An arginine, long and positively charged, sits on a strand at this site on the target, Stress-response A/B barrel domain-containing protein. Beside it runs a helical stretch mixing acidic and hydrophobic side chains. The binder is a nanobody, numbered sequentially rather than by an antibody scheme. Every structure and outcome here reflects a computer model's view of the interface, not a lab measurement.

Target: MILHQVAFTWRESVSDDDVRALTAALTEMATQIPSIRSYVAAPNLRVRPSDVDYAIAAIVDDEAGLAGYLDHPAHLAVYESHLGPMLASRHASQLPLSAGTLTA

Starting binder: QVQLVESGGGLVQAGDSLRVSCAGSGFDFSQYFMGWFRQAPGKEREFVASISDYGSAKYADSVRGRFTISRDNAESMMYLQMNSLKPEDTAVYYCAANLGSPSESYFKKNAEYWGQGTQVTVSS

In silico complex, binder last:
Amino acid sequence: MILHQVAFTWRESVSDDDVRALTAALTEMATQIPSIRSYVAAPNLRVRPSDVDYAIAAIVDDEAGLAGYLDHPAHLAVYESHLGPMLASRHASQLPLSAGTLTA
Amino acid sequence: QVQLVESGGGLVQAGDSLRVSCAGSGFDFSQYFMGWFRQAPGKEREFVASISDYGSAKYADSVRGRFTISRDNAESMMYLQMNSLKPEDTAVYYCAANLGSPSESYFKKNAEYWGQGTQVTVSS
């Protein structure tokens, strides 16, 4: 399994309403994409100082599952309507994930 | 200053192979989805191939099996190996980058950066 994580920073024009709309859209998107086993999207809590505004994490089975997620029409729609106009930067990582190494 | 610079174009004969390269600078290359497009005279720019930030590739039907896209994130380079070239592959080849998706439809609408292009000419 793969843990796919992305950290985002926003353009200066991005409002709290934009972020709430994005979060609703990403949550709905995740229900529509079969390759996503688990998903979270939220503003950075900033418990420690950070330049990151927002992050997502997704669990998928393999590289084919990640490709299916990234190419899914629901994912593309979120980028066109929300993320594309909002993003200043994006930083992604993929970690190998074994059963029992992360729990909620 | 973001730059994408293509190189390696030239004149070849049908059936030959050619490799074109794209050098990226001024941005975090490893975090971008990268792609190749081409434009023949009098035609619209068309998708050739894309590669995700982690190396997963997609191809247009017209080039699948003949072309191979790859990237070297450590060197900030993307490559297109073109085998079994045909006269209809004659075009200016452009590299492109976006933050959103490696998909053809997203790239066509939303590529943030484009190179200046390198000419590939395939004679019969």

The starting binder is the current lead until a mutant replaces it. Each mutant is made from the current lead and compared with it.

## Positions 33, 99, 102 and 106

After F33Y+L99R+P102D+Y106H, how well does the binder bind? Probably far less well than before. In the lead, binder Phe33 and Leu99 rest against target Arg90, Pro102 grazes target Asp71, and Tyr106 lies on target Tyr79 and Glu80. The mutant has no reliable pose. Arg99 and Asp102 may each meet a like charge, but neither is tested alone.

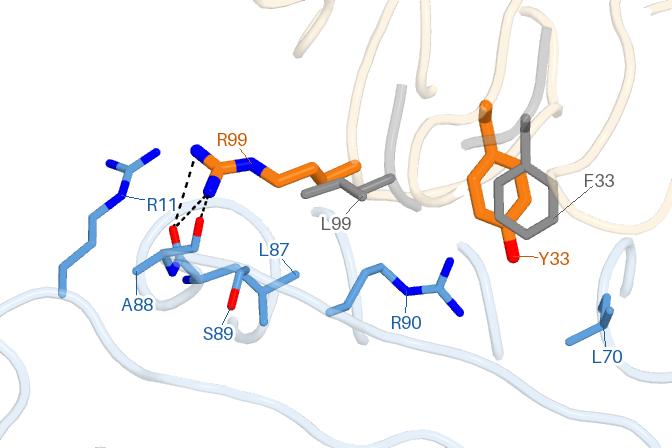
L99R and F33Y near target Leu87 and Arg90, with old side chains gray, new ones orange and target residues blue. These views use one predicted model apiece and draw its polar contacts as dashes; the text goes by what most predictions agree on, which may be fewer bonds.

## Tryptophan at 102

Does P102W leave affinity intact? Yes, predicted affinity is about the same. Where CDR3's proline only brushed target Asp71, tryptophan packs against target Leu76. Binder Ser56 and Ser103 gain hydrogen bonds to target Asp71 and Glu80, while binder Tyr54 lets go of target Leu66 and Ala67. Gains and losses may cancel, and the lead stays.

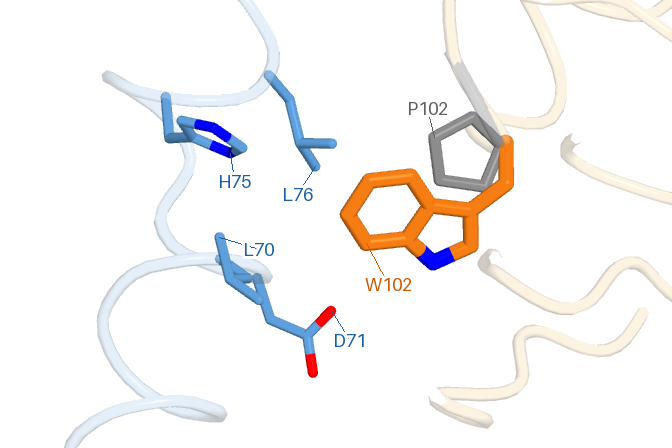
P102W near target Asp71 and Leu76, with the old binder laid onto the new pose.

## Along CDR3

What does L99I+G100V+S105N+Y106V do to the interaction? It is predicted to loosen it. Binder Leu99 and Tyr106 supply packing in the lead, while Gly100 and Ser105 only skim the target's helical stretch. Branched side chains could constrain the loop, but the model cannot place this mutant confidently.

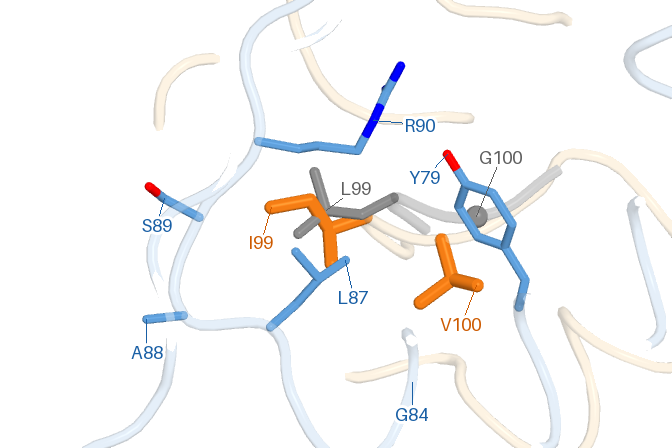
L99I and G100V near target Tyr79, Leu87 and Arg90.

## Across the three loops

How well does the binder bind after Q31D+D53Y+L99E+Y106F? Probably about as well as before, in a shifted pose. Binder Asp31 keeps the backbone hydrogen bond to target Arg90 but loses target His91 and Ala92. Tyr53 trades a salt bridge with Arg90 for a hydrogen bond and reaches target Leu70 and Asp71. Glu99 makes little contact, and Phe106 moves to target Gly84 and Pro85. This alternative fit does not replace the lead.

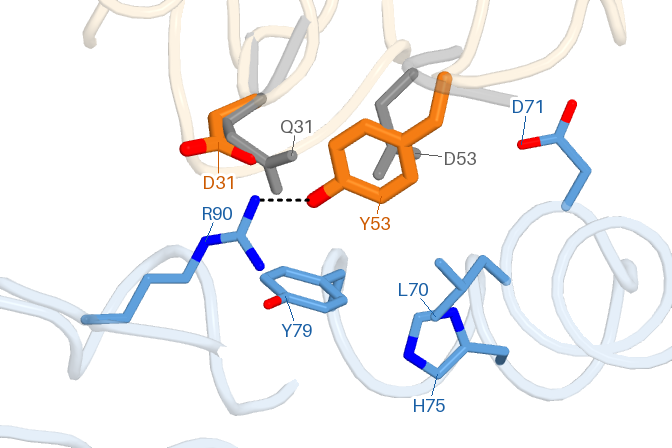
D53Y and Q31D near target Leu70, Asp71 and Arg90, with the old binder laid onto the new pose.

## Asparagine at 106

Does affinity survive Y106N? No, predicted affinity drops. The binder's tyrosine ring lies against target Tyr79 and Glu80, and the smaller asparagine probably cannot cover that surface in this lead. No dependable pose emerges.

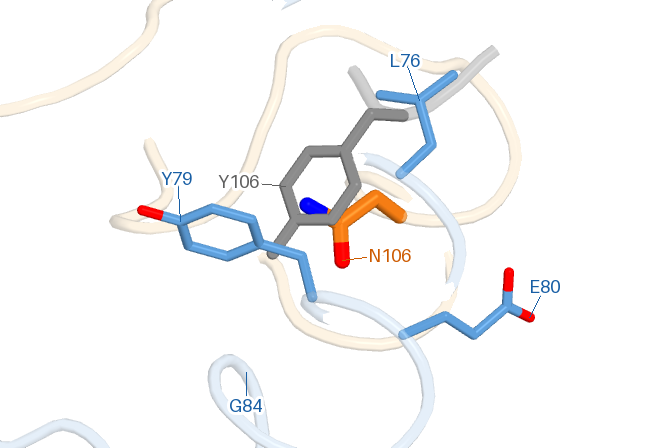
Y106N near target Tyr79 and Glu80.

## Arginine at 54

What does Y54R do to the interaction? It loosens it, the model predicts. Tyr54, in CDR2, packs against target Leu66 and Leu70 and hydrogen-bonds to the backbone of target Ala67. A charged side chain plausibly suits those leucines poorly, though the mutant's placement is uncertain.

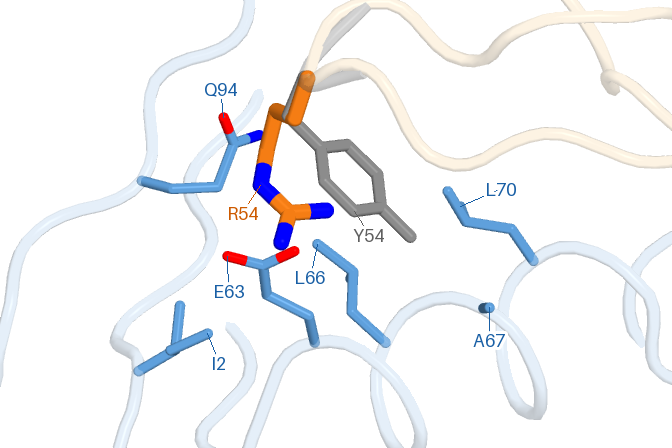
Y54R near target Leu66, Ala67 and Leu70, laid onto the earlier pose.

## Positions 31, 99, 103 and 109

After Q31F+L99F+S103N+K109P, how well does the binder bind? Probably less well, with no convincing pose. Binder Gln31 lies along target Arg90, His91 and Ala92, and phenylalanine cannot supply its side-chain hydrogen bond. The other swaps alter CDR3 residues near target Arg90, Leu76 and Glu80, so the cause stays open.

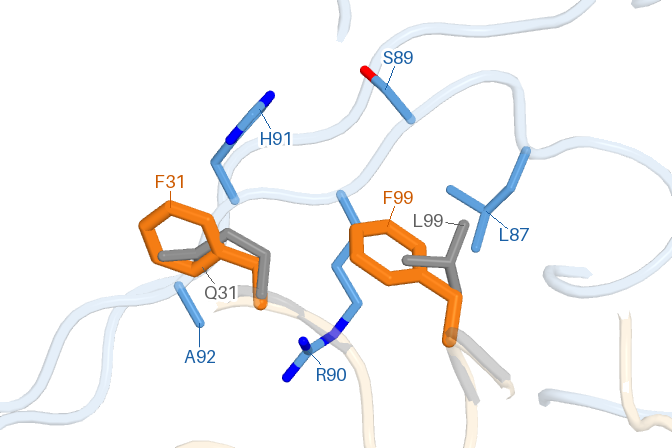
Q31F and L99F near target Arg90, His91 and Ala92, laid onto the earlier pose.

## Positions 58, 99, 100 and 106

Does K58E+L99Y+G100D+Y106M leave affinity intact? No, predicted affinity falls steeply. Binder Lys58 forms a salt bridge with target Asp71, which glutamate would turn into repulsion. That is one suspect, but CDR3 also changes, and there is no trustworthy pose to inspect.

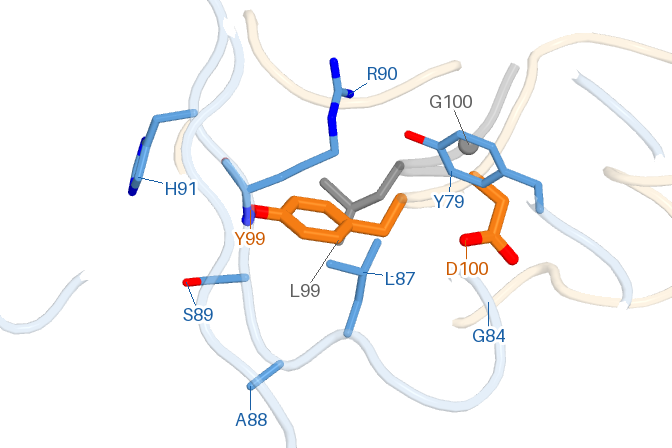
L99Y and G100D near target Tyr79, Leu87 and Arg90.

## Leucine at 106

What does Y106L do to the interaction? It is expected to loosen it, and the pose becomes uncertain. Leucine is hydrophobic but lacks the flat ring that the binder lays on target Tyr79 and Glu80. In this lead, hydrophobicity alone seems insufficient.

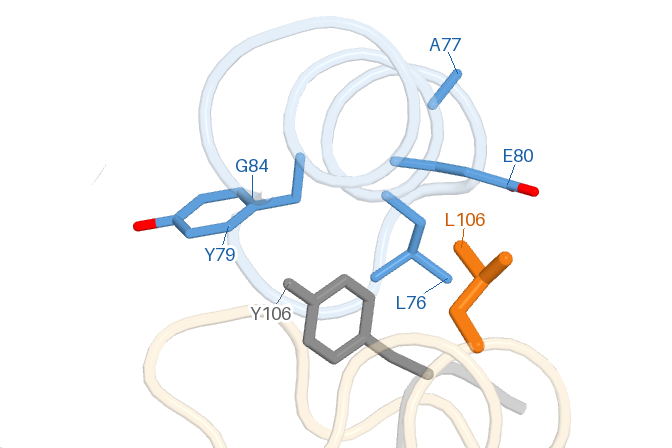
Y106L near target Tyr79 and Glu80.

## Positions 54, 102, 106 and 110

How well does the binder bind after Y54F+P102W+Y106N+N110Y? Probably far better, and this mutant becomes the current lead. The pose shifts. Binder Phe54 leaves target Leu66 and Ala67 to rest on Leu70 and Asp71, while Trp102 covers target Leu76 and Tyr79. Asn106 hydrogen-bonds to target Glu80. Tyr110, whose predecessor hardly reached Glu80, bonds to its backbone and packs against it and target Gly84 and Pro85.

Alone, P102W is neutral and Y106N is unfavorable. Perhaps the new rings take over Tyr106's packing, but no single swap can claim the gain.

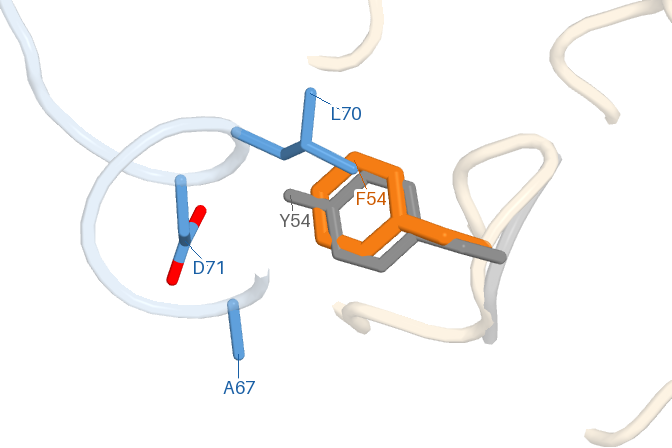
Y54F near target Ala67, Leu70 and Asp71, with the old binder laid onto the new pose.

## Positions 32, 100, 106 and 112

Does Y32F+G100Q+N106L+E112D preserve affinity? No, predicted affinity drops sharply, leaving no reliable pose. Leucine cannot make binder Asn106's hydrogen bond to target Glu80, and glutamine adds bulk where Gly100 skims the target. Binder Tyr32 and Glu112 only graze target Ala88 and Arg11. The effects cannot be separated.

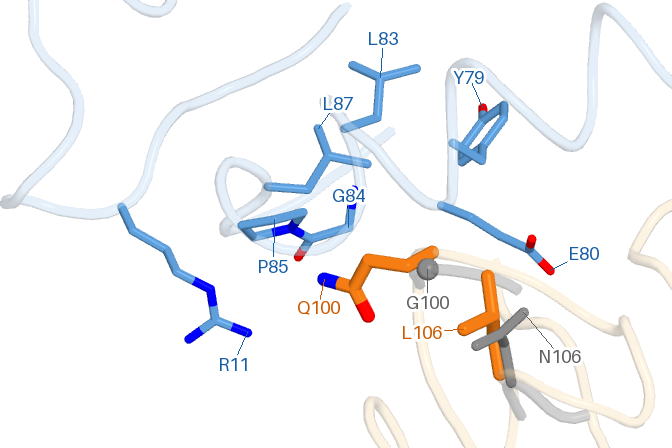
G100Q and N106L near target Tyr79, Glu80 and Gly84, laid onto the earlier pose.

## Phenylalanine at 110

What does Y110F do to the interaction? It is predicted to tighten it, and the swap is carried into the current lead. The binder's ring still packs against target Glu80, Gly84 and Pro85 but loses its hydrogen bond to Glu80's backbone. The contacts do not explain the gain; perhaps the hydroxyl costs more to strip of water than its bond repays.

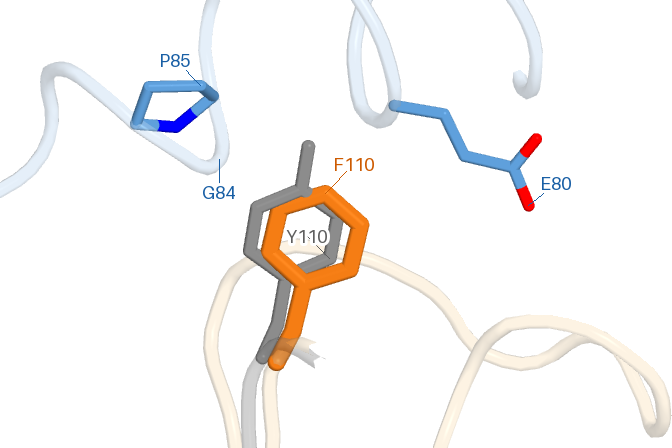
Y110F near target Glu80, Gly84 and Pro85.

## Arginine at 33

After F33R, how well does the binder bind? Probably much less well. Phe33, in CDR1, now packs against target Tyr79. Arginine removes that ring pairing and may bring positive charge near target Arg90, though the model settles on no pose.

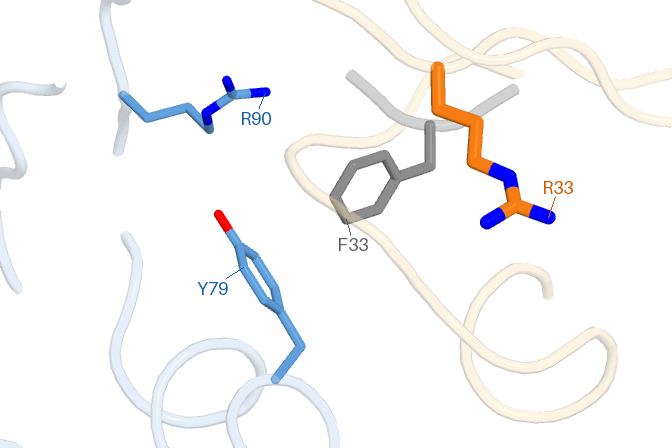
F33R near target Tyr79 and Arg90.

## Positions 31, 54, 106 and 110

Does Q31E+F54Y+N106F+F110Y leave affinity intact? No, predicted affinity falls a long way. Binder Glu31 gains a salt bridge with target Arg90 but loses the bond to Ala92, and Tyr54 bonds to target Leu70's backbone. Phe106 leaves target Glu80 for Gly84, Tyr110 makes no steady contact, and binder Ser101 also loses Glu80. The losses around Glu80 may outweigh the new bonds.

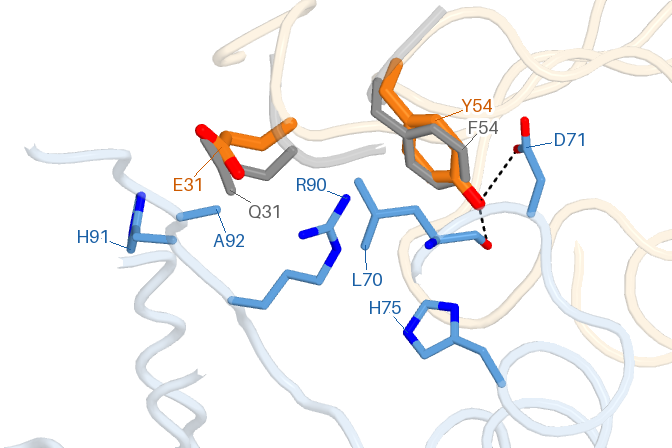
Q31E and F54Y near target Leu70, Arg90 and Ala92.

## Valine at 99

What does L99V do to the interaction? The prediction is that it loosens it. Binder Val99 touches target Leu87 and Arg90 just as leucine does, so the contacts leave this unexplained. The shorter side chain may fit less snugly.

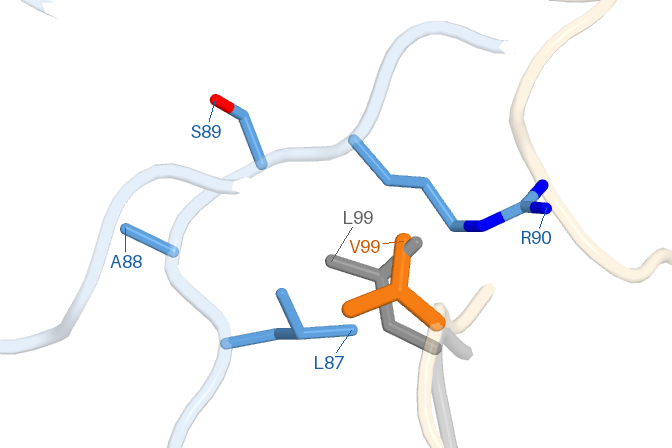
L99V near target Leu87 and Arg90.

## Phenylalanine at 101

How well does the binder bind after S101F? Probably far less well. Binder Ser101 hydrogen-bonds to target Glu80, whereas the ring goes to target Gly84 and Pro85. The pose shifts, and binder Phe54 and Lys58 lose hold of target Asp71. A small polar residue seems to fit better here.

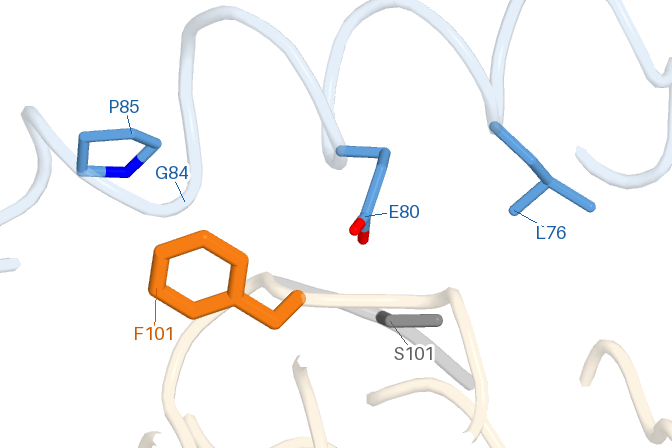
S101F near target Glu80, Gly84 and Pro85.

## Positions 28, 53, 99 and 106

Does affinity survive D28S+D53N+L99V+N106P? No, predicted affinity drops heavily, and the pose is unresolved. In the lead, binder Asp28 hydrogen-bonds to target His91, Asp53 pairs with target Arg90, and Asn106 bonds to target Glu80. All are changed together, alongside L99V, which is unfavorable by itself.

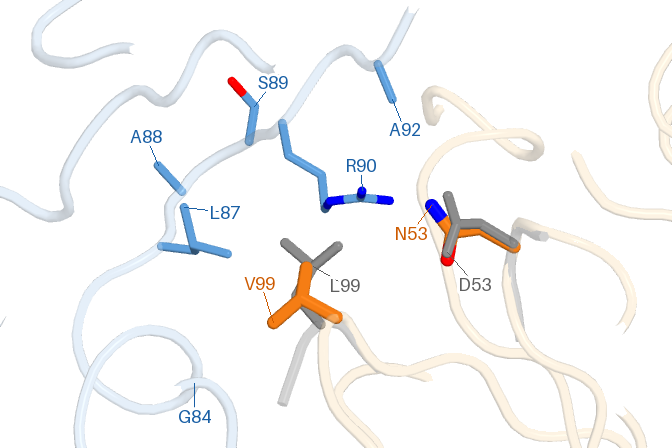
L99V and D53N near target Leu87 and Arg90, laid onto the earlier pose.

## Asparagine at 103

What does S103N do to the interaction? It is predicted to loosen it greatly. Binder Ser103 hydrogen-bonds to target Glu80, which asparagine only brushes, and binder Gln31 stops packing against target His91. Asparagine can also donate hydrogen bonds, so geometry is the likely problem.

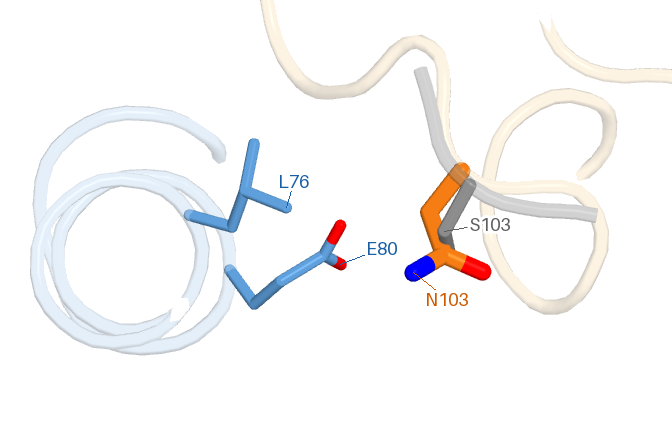
S103N near target Leu76 and Glu80.

## Proline at 99

After L99P, how well does the binder bind? Probably much less well. Binder Pro99 touches target Ala88 instead of Leu87 and Arg90. Despite some new contacts, binder Lys58 loses its salt bridge to target Asp71, and Ser101 its bond to target Glu80. Proline's rigid backbone may reshape CDR3.

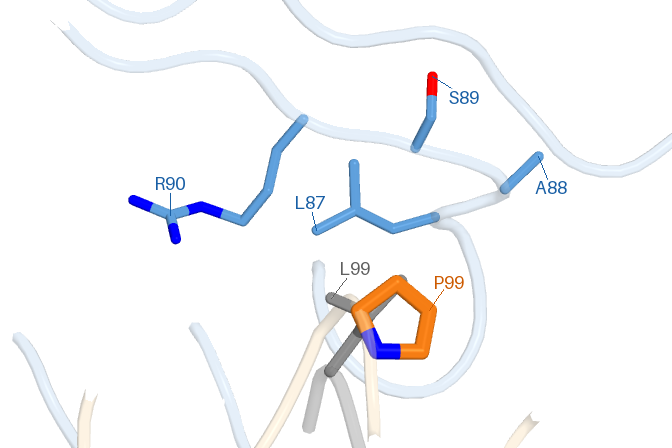
L99P near target Leu87, Ala88 and Arg90.

## What the target wants

The best design overall carries Y54F+P102W+Y106N+N110F. It has a confidently modelled interface and is predicted to bind far better than the starting binder.

Final binder: QVQLVESGGGLVQAGDSLRVSCAGSGFDFSQYFMGWFRQAPGKEREFVASISDFGSAKYADSVRGRFTISRDNAESMMYLQMNSLKPEDTAVYYCAANLGSWSESNFKKFAEYWGQGTQVTVSS

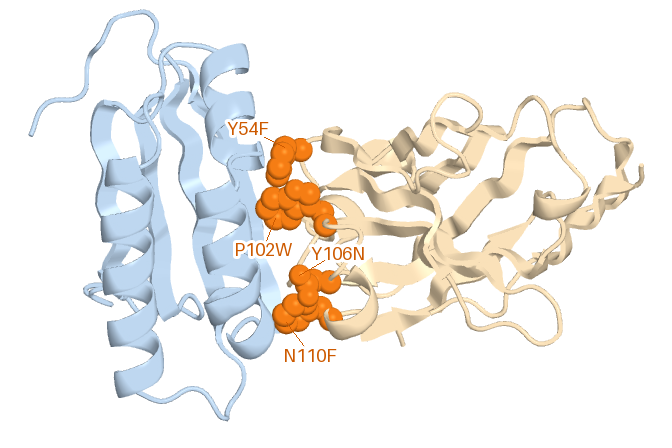
The final complex, with the target pale blue, the binder pale orange and side chains that differ from the start as orange spheres.

The predictions favor small hydrogen-bond donors around target Glu80: binder Ser101, Ser103 and Asn106, the last only in the shifted pose with its accompanying swaps. They favor rings along the helical stretch, with binder Phe54 on target Leu70, Phe33 on Tyr79, Trp102 on Leu76 and Tyr79, and Phe110 on Gly84 and Pro85. Binder Leu99 suits target Leu87 and Arg90.

The modelled interface also has binder Gln31 and Asp28 along the target's strand, and salt bridges from binder Asp53, Lys58 and Glu112 to target Arg90, Asp71 and Arg11. None of these binder residues is swapped alone, so their individual worth is less certain.

The predictions argue against arginine in place of the rings at binder positions 33 and 54, valine or proline at 99, and larger replacements for the serines at 101 and 103.